Tuning a minibinder against an acidic patch on Georgenia PspA

An aspartate in a short loop between helices is the most distinctive residue of this site, sitting among other acidic side chains within reach of the binder's arginines. The target is a phage shock protein A (PspA) family protein from Georgenia, possibly a single domain of it, and the binder has 94 residues. Every structure and change in binding here comes from computation, with nothing measured.

Target sequence: MGKFSALVKFAAVAGPAVVKVVQKYGPTLTELRKSNPEVFDAVQNQVRKMAEARKAGKSPEVLHRRIAALRDQVAYLRQSADDEGERQRAEDWRVKLDKIEASLPLLSAMSSKAAARERAHIDARIDELSSEILSAYIDEQEEDARQLES

Starting binder: SEELNKEGDKLLDKWKKKFKKKLKKFVKKNKDLPPDELFKKFRKFRIKQLKKFNKAFKKLTKGLPPSEEIAELHQALRFKFIKFMRMDGGKELQ

Computed backbone of the complex, before any changes:
Amino acid sequence: MGKFSALVKFAAVAGPAVVKVVQKYGPTLTELRKSNPEVFDAVQNQVRKMAEARKAGKSPEVLHRRIAALRDQVAYLRQSADDEGERQRAEDWRVKLDKIEASLPLLSAMSSKAAARERAHIDARIDELSSEILSAYIDEQEEDARQLES
Amino acid sequence: SEELNKEGDKLLDKWKKKFKKKLKKFVKKNKDLPPDELFKKFRKFRIKQLKKFNKAFKKLTKGLPPSEEIAELHQALRFKFIKFMRMDGGKELQ
Repeated sequence: MGKFSALVKFAAVAGPAVVKVVQKYGPTLTELRKSNPEVFDAVQNQVRKMAEARKAGKSPEVLHRRIAALRDQVAYLRQSADDEGERQRAEDWRVKLDKIEASLPLLSAMSSKAAARERAHIDARIDELSSEILSAYIDEQEEDARQLES
Repeated sequence: SEELNKEGDKLLDKWKKKFKKKLKKFVKKNKDLPPDELFKKFRKFRIKQLKKFNKAFKKLTKGLPPSEEIAELHQALRFKFIKFMRMDGGKELQ
């Protein structure tokens, strides 16, 4: 893969936490690209959606789009869950996204300096959730790829 | 080839339909199980359907020489079927 692949470029746009996940799962993603290209494409598509949600617009519009994209991915993980732990984890993510979204109107009631600080905290929470959700998605894809071998 | 891709897609659609019918029976029989037991049985049920799908694909391609094209198509169709079974099952088990 040259210096940068489309996956790495999408991850850079999606955020630093997403880049760390792509790096952490690098060996897994390399193997999937070779042995199960359709699975690799599914992962790349999820990272692309995270990147697209962040790409245009201004706060708070960007924050709403990022939350919406993560809600879709969490809904997928809840419906695709293979045990109660996976289902509950997805429900916990949904609740955290609800709390973050409920806090967004408060930004307009803050001074410019206070809003910028709170926006950074919210961005960091969304980044962390993005990395957790993407990691779970890749774990599921790797599990399914192993079933292709059995 | 386009002919092989079309036959693969037809096979996948046929097995999606078979799965939907068998899933309704599975849910009716097992809906009263504790959640973790239900998930374990559902996973085994999906693996069984995947094995049957794999046999059907091998039968479809039996007269053809082995090729990377056939292997890649099989992997793509298996992946699509696995995802379909997870999502259709998740909907029905909720």

That aspartate is the target's Asp82, and it starts out in salt bridges with binder Arg46 and Arg86. The binder's second helix lies against the Asp82 loop, while its third reaches across to the target's Val39 and Leu148. Each round is made on the best design so far, which I call the baseline.

Round 1 is F39Y in helix 2, where the phenylalanine rests against the target's Ala81, Asp82 and Asp83. The variant ranks higher and becomes the baseline. Tyr39 trades Ala81 for Glu84, binder Pro35 also meets Glu84, and binder Gln75 gains a hydrogen bond to target Asn36. Tyrosine probably suits this polar loop because it keeps the flat ring and adds a hydroxyl.

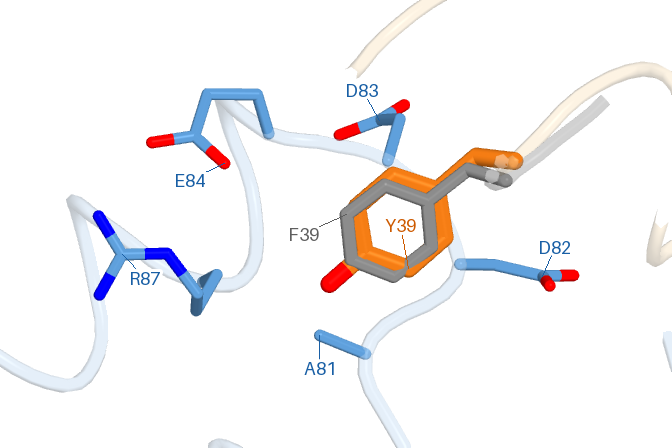
F39Y beside target Ala81 to Glu84, with the old side chain gray, the new one orange and target residues blue. Here and below, any dashes link polar atoms that lie close in one sampled model; the text counts only contacts that most of the models share.

Round 2 combines R43F, R46Y, E72D and Q94V. In helix 2, Arg43 hydrogen-bonds to the backbone of target Asp82, and Arg46 pairs with its charge. Glu72 in helix 3 has no lasting partner, while the terminal Gln94 hydrogen-bonds to target Arg78 and leans on Arg87. The set ranks far lower, and the binder can no longer be placed reliably. Stripping positive charge from around Asp82 is a plausible cause, though no swap is isolated.

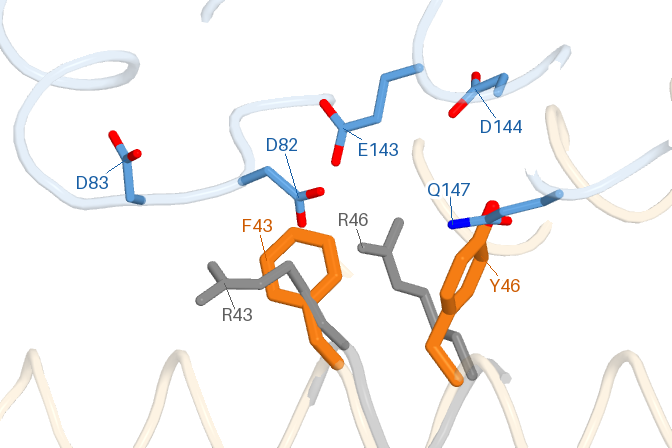
R43F and R46Y overlaid on the baseline's pose, near target Asp82, Asp83 and Glu143.

Round 3 tries R46Y with A76N, K83L and M87T in helix 3. Besides Arg46's link to Asp82, this involves Ala76, which grazes target Glu38, and Lys83, which hydrogen-bonds to target Tyr76 and Gln141 and pairs with Glu140 and Asp144. Met87 lies on the target's Tyr76, Gln79 and Ser80. By the model, this design is far less likely to bind. No convincing complex emerges, perhaps because charge pairing and packing are disturbed together.

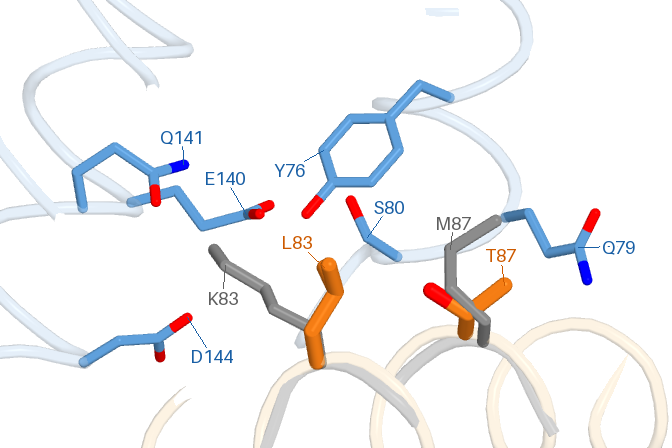
K83L and M87T overlaid on the baseline's pose, with target Tyr76, Gln79, Glu140 and Asp144.

Round 4 makes one swap in helix 3, F79P, at a ring that covers the target's Glu38, Val39, Ala42 and Leu148. It is predicted to weaken binding sharply, and the binder's position becomes uncertain. Proline cannot cover that largely nonpolar patch and lacks the backbone NH a helix uses, so both packing and helix shape may suffer.

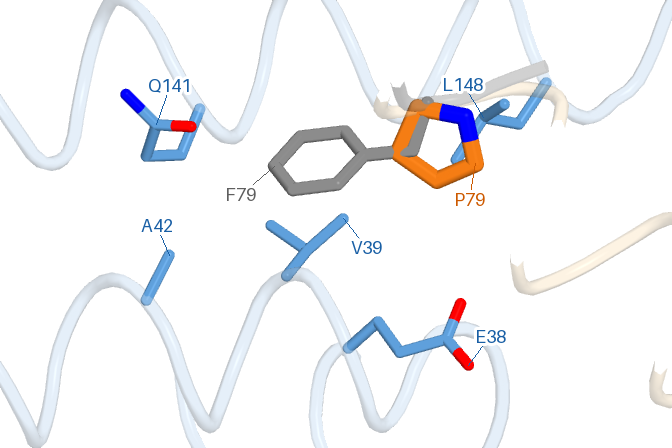
F79P overlaid on the baseline's pose, facing target Val39, Ala42 and Leu148.

In round 5, Y39K replaces the tyrosine lying along target Asp82, Asp83 and Glu84. The result is far inferior by the score, with no dependable docking arrangement. Lysine looks like a natural partner for an acidic loop, but this position seems to need the broad face of a ring more than a complementary charge.

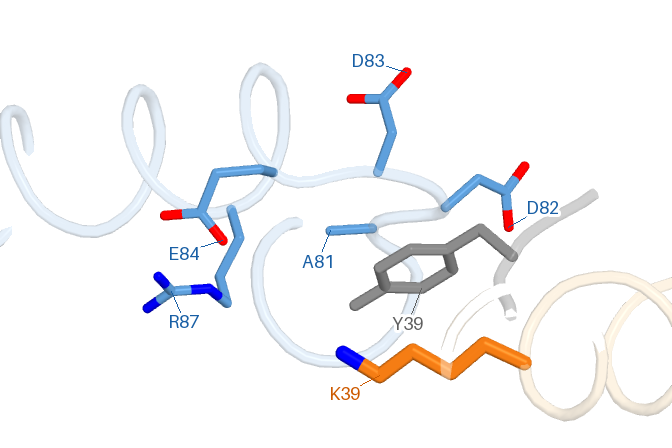
Y39K next to target Asp82, Asp83 and Glu84.

Round 6 is D36L, at a helix 2 aspartate that only brushes target Asp83 and Glu84. The swap is predicted to be very harmful. Leu36 finds no stable contact, binder Arg43 stops packing against Asp82, and binder Gln75 lets go of target Asn36. A greasy side chain at this polar edge may shift the whole binder, although the light local contacts hardly explain so large a drop.

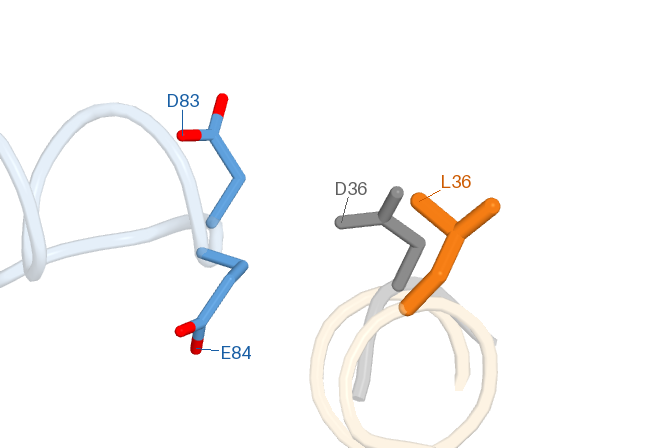
D36L near target Asp83 and Glu84.

Round 7 tests M87K. The methionine nestles against target Tyr76, Gln79 and Ser80, with a backbone hydrogen bond to Gln79. This design ranks far below the baseline. Lys87 hardly reaches Gln79, and binder Arg43 leaves Asp82 for target Glu143. Binder Lys91 picks up Gln79, while Gln94 loses target Arg87. The likely lesson is that this spot prefers uncharged packing, which lysine supplies poorly despite its similar length.

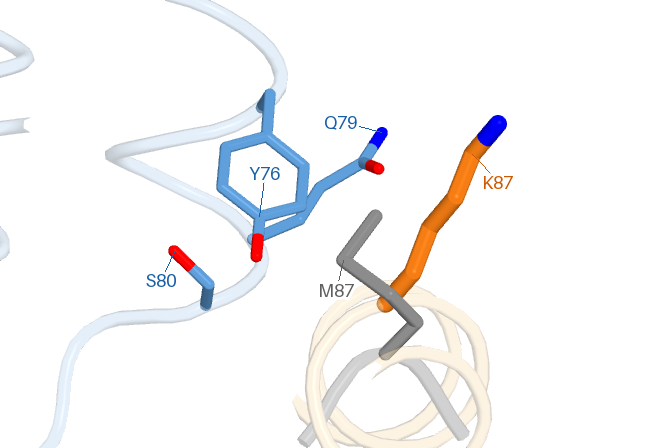
M87K against target Tyr76, Gln79 and Ser80.

Round 8 brings N54S to helix 2, where the asparagine has only a glancing contact with target Ser150. It is predicted to strengthen binding and is carried forward. Ser54 itself holds nothing consistently. Elsewhere, binder Arg78 gains a hydrogen bond to the backbone of target Gln147, and binder Gln75 shifts its packing from Asn36 to Leu148. The smaller side chain may let the target's tail settle against helix 3.

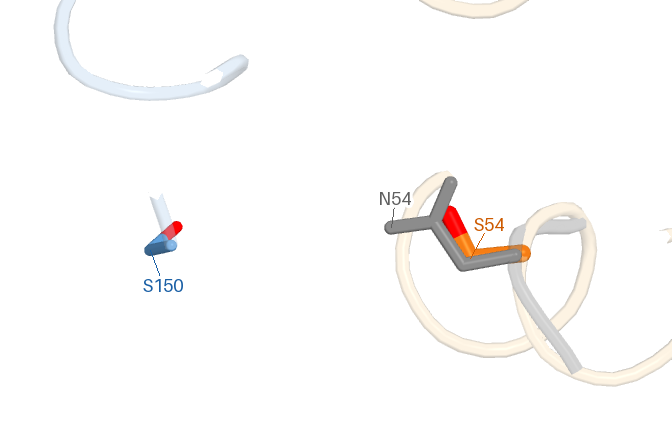
N54S beside target Ser150.

Round 9 is F79S, again at the ring over target Glu38, Val39, Ala42 and Leu148. The variant ranks lower. Ser79 merely skims the target's Asn36, Val39 and Leu148, and binder Gln75 loses Leu148, although binder Lys80 now meets Glu38. Serine keeps a normal backbone, so this suggests that the ring's bulk matters in its own right.

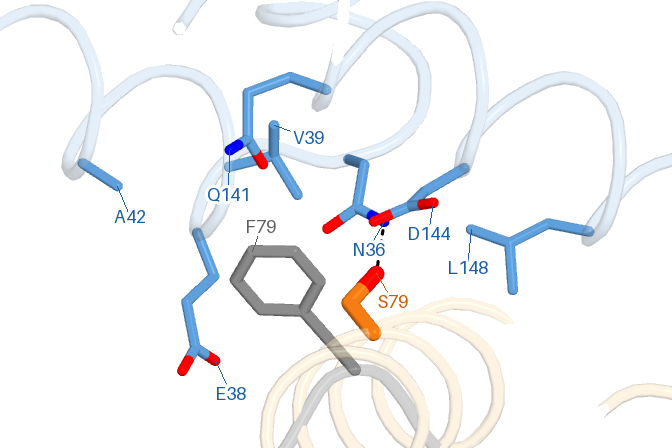
F79S among target Asn36, Val39, Ala42 and Leu148.

Round 10 groups Y39D, Q75R, K83E and Q94S. Tyr39 lines the target's acidic loop, and Gln75 hydrogen-bonds to target Ser35 and Asn36 while touching Leu148. Lys83 is by now only loosely against target Tyr76 and Gln141, and Gln94 holds target Arg78 and Arg87. Predicted binding is much weaker, and the binder has no clear placement. Asp39 and Glu83 would both bring negative charge to an acidic surface, so repulsion is a reasonable guess, but the blame cannot be divided.

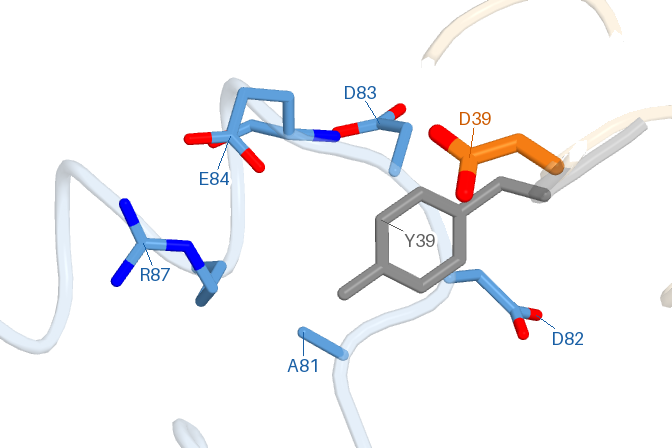
Y39D overlaid on the baseline's pose, beside target Asp82, Asp83 and Glu84.

Round 11 is R43K, at the arginine that rests on target Asp82 and hydrogen-bonds to its backbone. The swap is predicted to be harmless but no real help, so the baseline stays. Lys43 forms a salt bridge with target Glu143 instead, apparently an even trade.

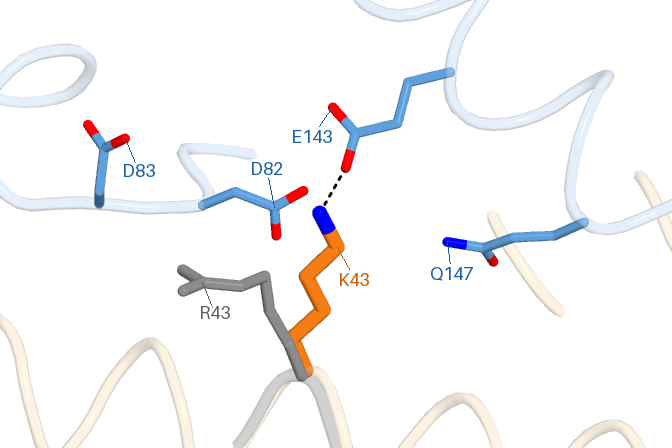
R43K with target Asp82 and Glu143.

Round 12 tries F79Y on the ring contacting target Glu38, Val39, Ala42 and Leu148. It ranks about level with the baseline and is not adopted. Tyr79 keeps Val39 and Leu148 and hydrogen-bonds to target Gln141, which may just offset the packing lost at Glu38 and Ala42.

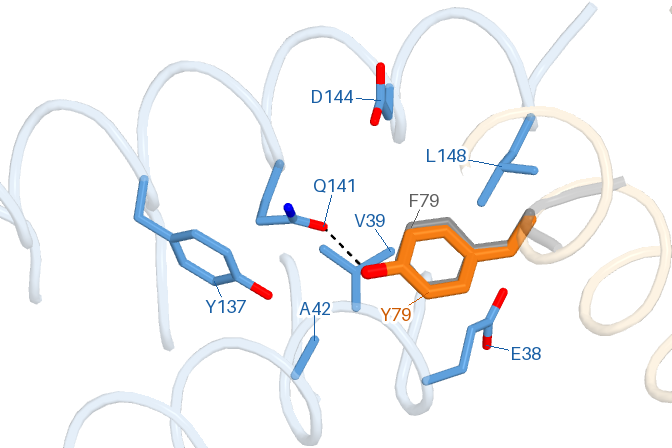
F79Y among target Val39, Gln141 and Leu148.

Round 13 combines R43K, E72R, R78Q and F79Y. Beforehand, Arg43 holds target Asp82, Glu72 has no regular partner, and Phe79 covers the patch around target Val39. Binder Arg78 lies on target Leu148 and hydrogen-bonds to the backbone there and at Gln147. By the model, the combination is more likely to bind, and all four swaps enter the baseline.

Lys43 now pairs with target Glu143, Arg72 rests on target Pro37, and Gln78 lies along target Leu148 and Glu149, bonding to the latter's backbone. Tyr79 reaches Gln141 while keeping the whole patch covered. Binder Ser54 and Lys58 also engage Glu149, and Tyr39 adds target Ala81. In exchange, binder Gln75 and Ile82 release Leu148, and Arg86 releases Glu143. Since R43K and F79Y are each neutral alone, the gain may come from the other swaps or from the combination.

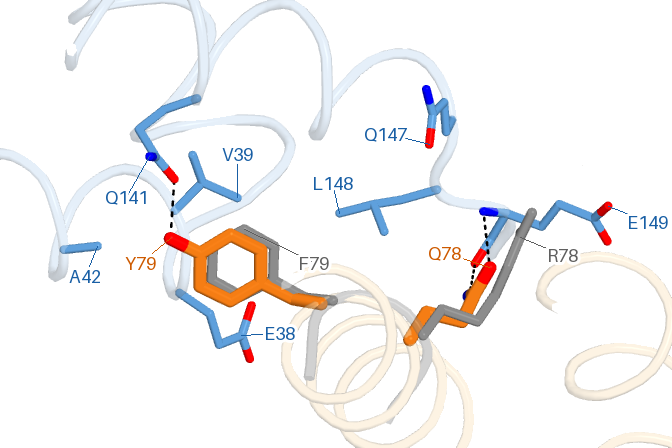
F79Y and R78Q with target Val39, Gln141, Leu148 and Glu149.

Round 14 applies E2K, Y39K, Y79F and K83F. Glu2 in helix 1 makes no persistent contact, Tyr39 spans target Ala81 to Glu84, Tyr79 covers the Val39 patch and bonds to Gln141, and Lys83 grazes target Tyr76. By the score this design is greatly inferior, and it settles into no trustworthy pose. Y39K is the leading suspect because it does the same alone in round 5, though the others may contribute.

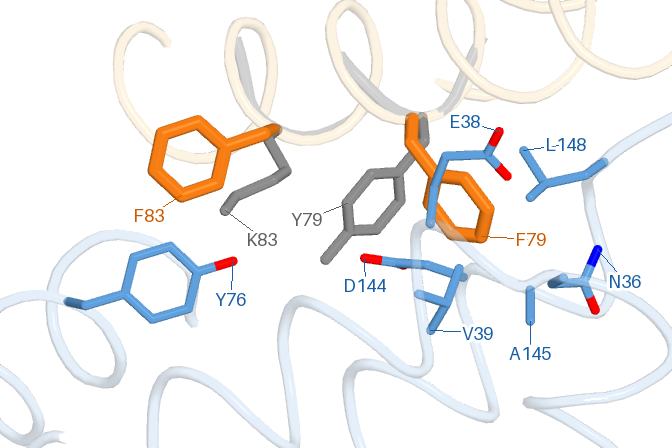
Y79F and K83F overlaid on the baseline's pose, near target Val39, Tyr76, Asp144 and Leu148.

Round 15 makes K43N, L50I, S54N and Y79I. Along helix 2, Lys43 pairs with target Glu143, Leu50 sits against target Gln147, and Ser54 hydrogen-bonds to target Glu149. Tyr79 again holds the Val39 patch and Gln141. Together the swaps are predicted to be severely harmful, leaving no reliable complex to inspect. Losing a charge and a ring while undoing N54S could account for that, but their shares are unknown.

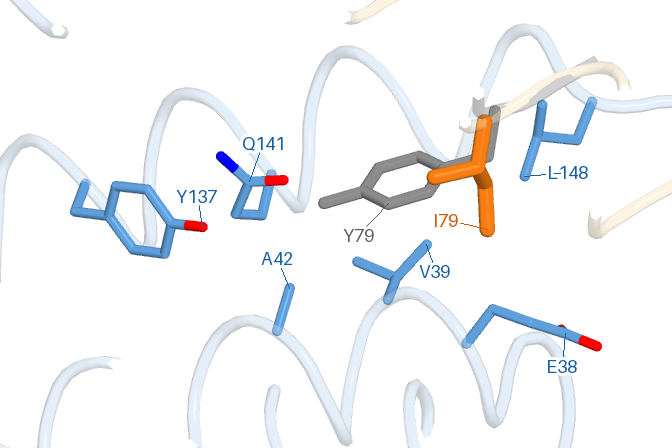
Y79I overlaid on the baseline's pose, facing target Val39, Ala42, Gln141 and Leu148.

The best design overall is the one from round 13. It carries F39Y, R43K, N54S, E72R, R78Q and F79Y, ranks far higher than the start, and has a confidently predicted interface.

Final binder: SEELNKEGDKLLDKWKKKFKKKLKKFVKKNKDLPPDELYKKFKKFRIKQLKKFSKAFKKLTKGLPPSEEIARLHQALQYKFIKFMRMDGGKELQ

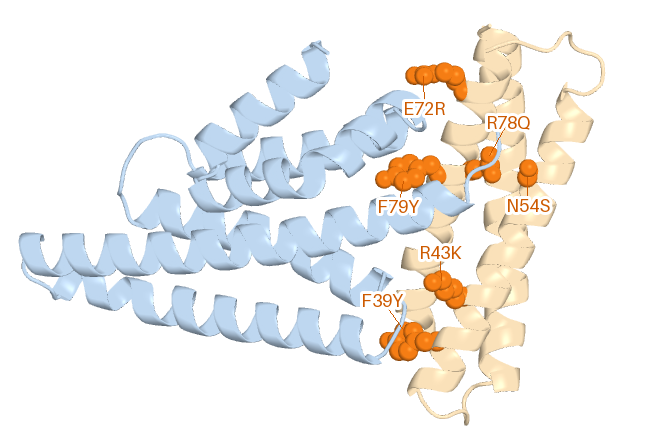
The final complex, with the target pale blue, the binder pale orange and side chains changed from the start as orange spheres.

For this target, the predictions favor aromatic anchors with positive charge around them. Binder position 39 wants a ring against the target's Asp82 loop, with tyrosine ahead of phenylalanine, and position 79 takes either ring over target Val39 and Leu148. Methionine suits position 87, against target Tyr76 and Gln79. Arg46, Arg86 and a lysine or arginine at 43 meet the target's Asp82, Glu140, Glu143 and Asp144, although the case for Arg46 and Arg86 rests mainly on their contacts. Near the target's tail, serine is preferred to asparagine at 54, and it joins binder Lys58 and Gln78 around Glu149.

The swaps to avoid, by these predictions, are lysine at 39 or 87, proline or serine at 79, and leucine in place of Asp36. New acidic side chains facing the site also look risky, though they are only tried in combination. Even on so acidic a surface, positive charge appears to be a poor substitute for a side chain that packs well.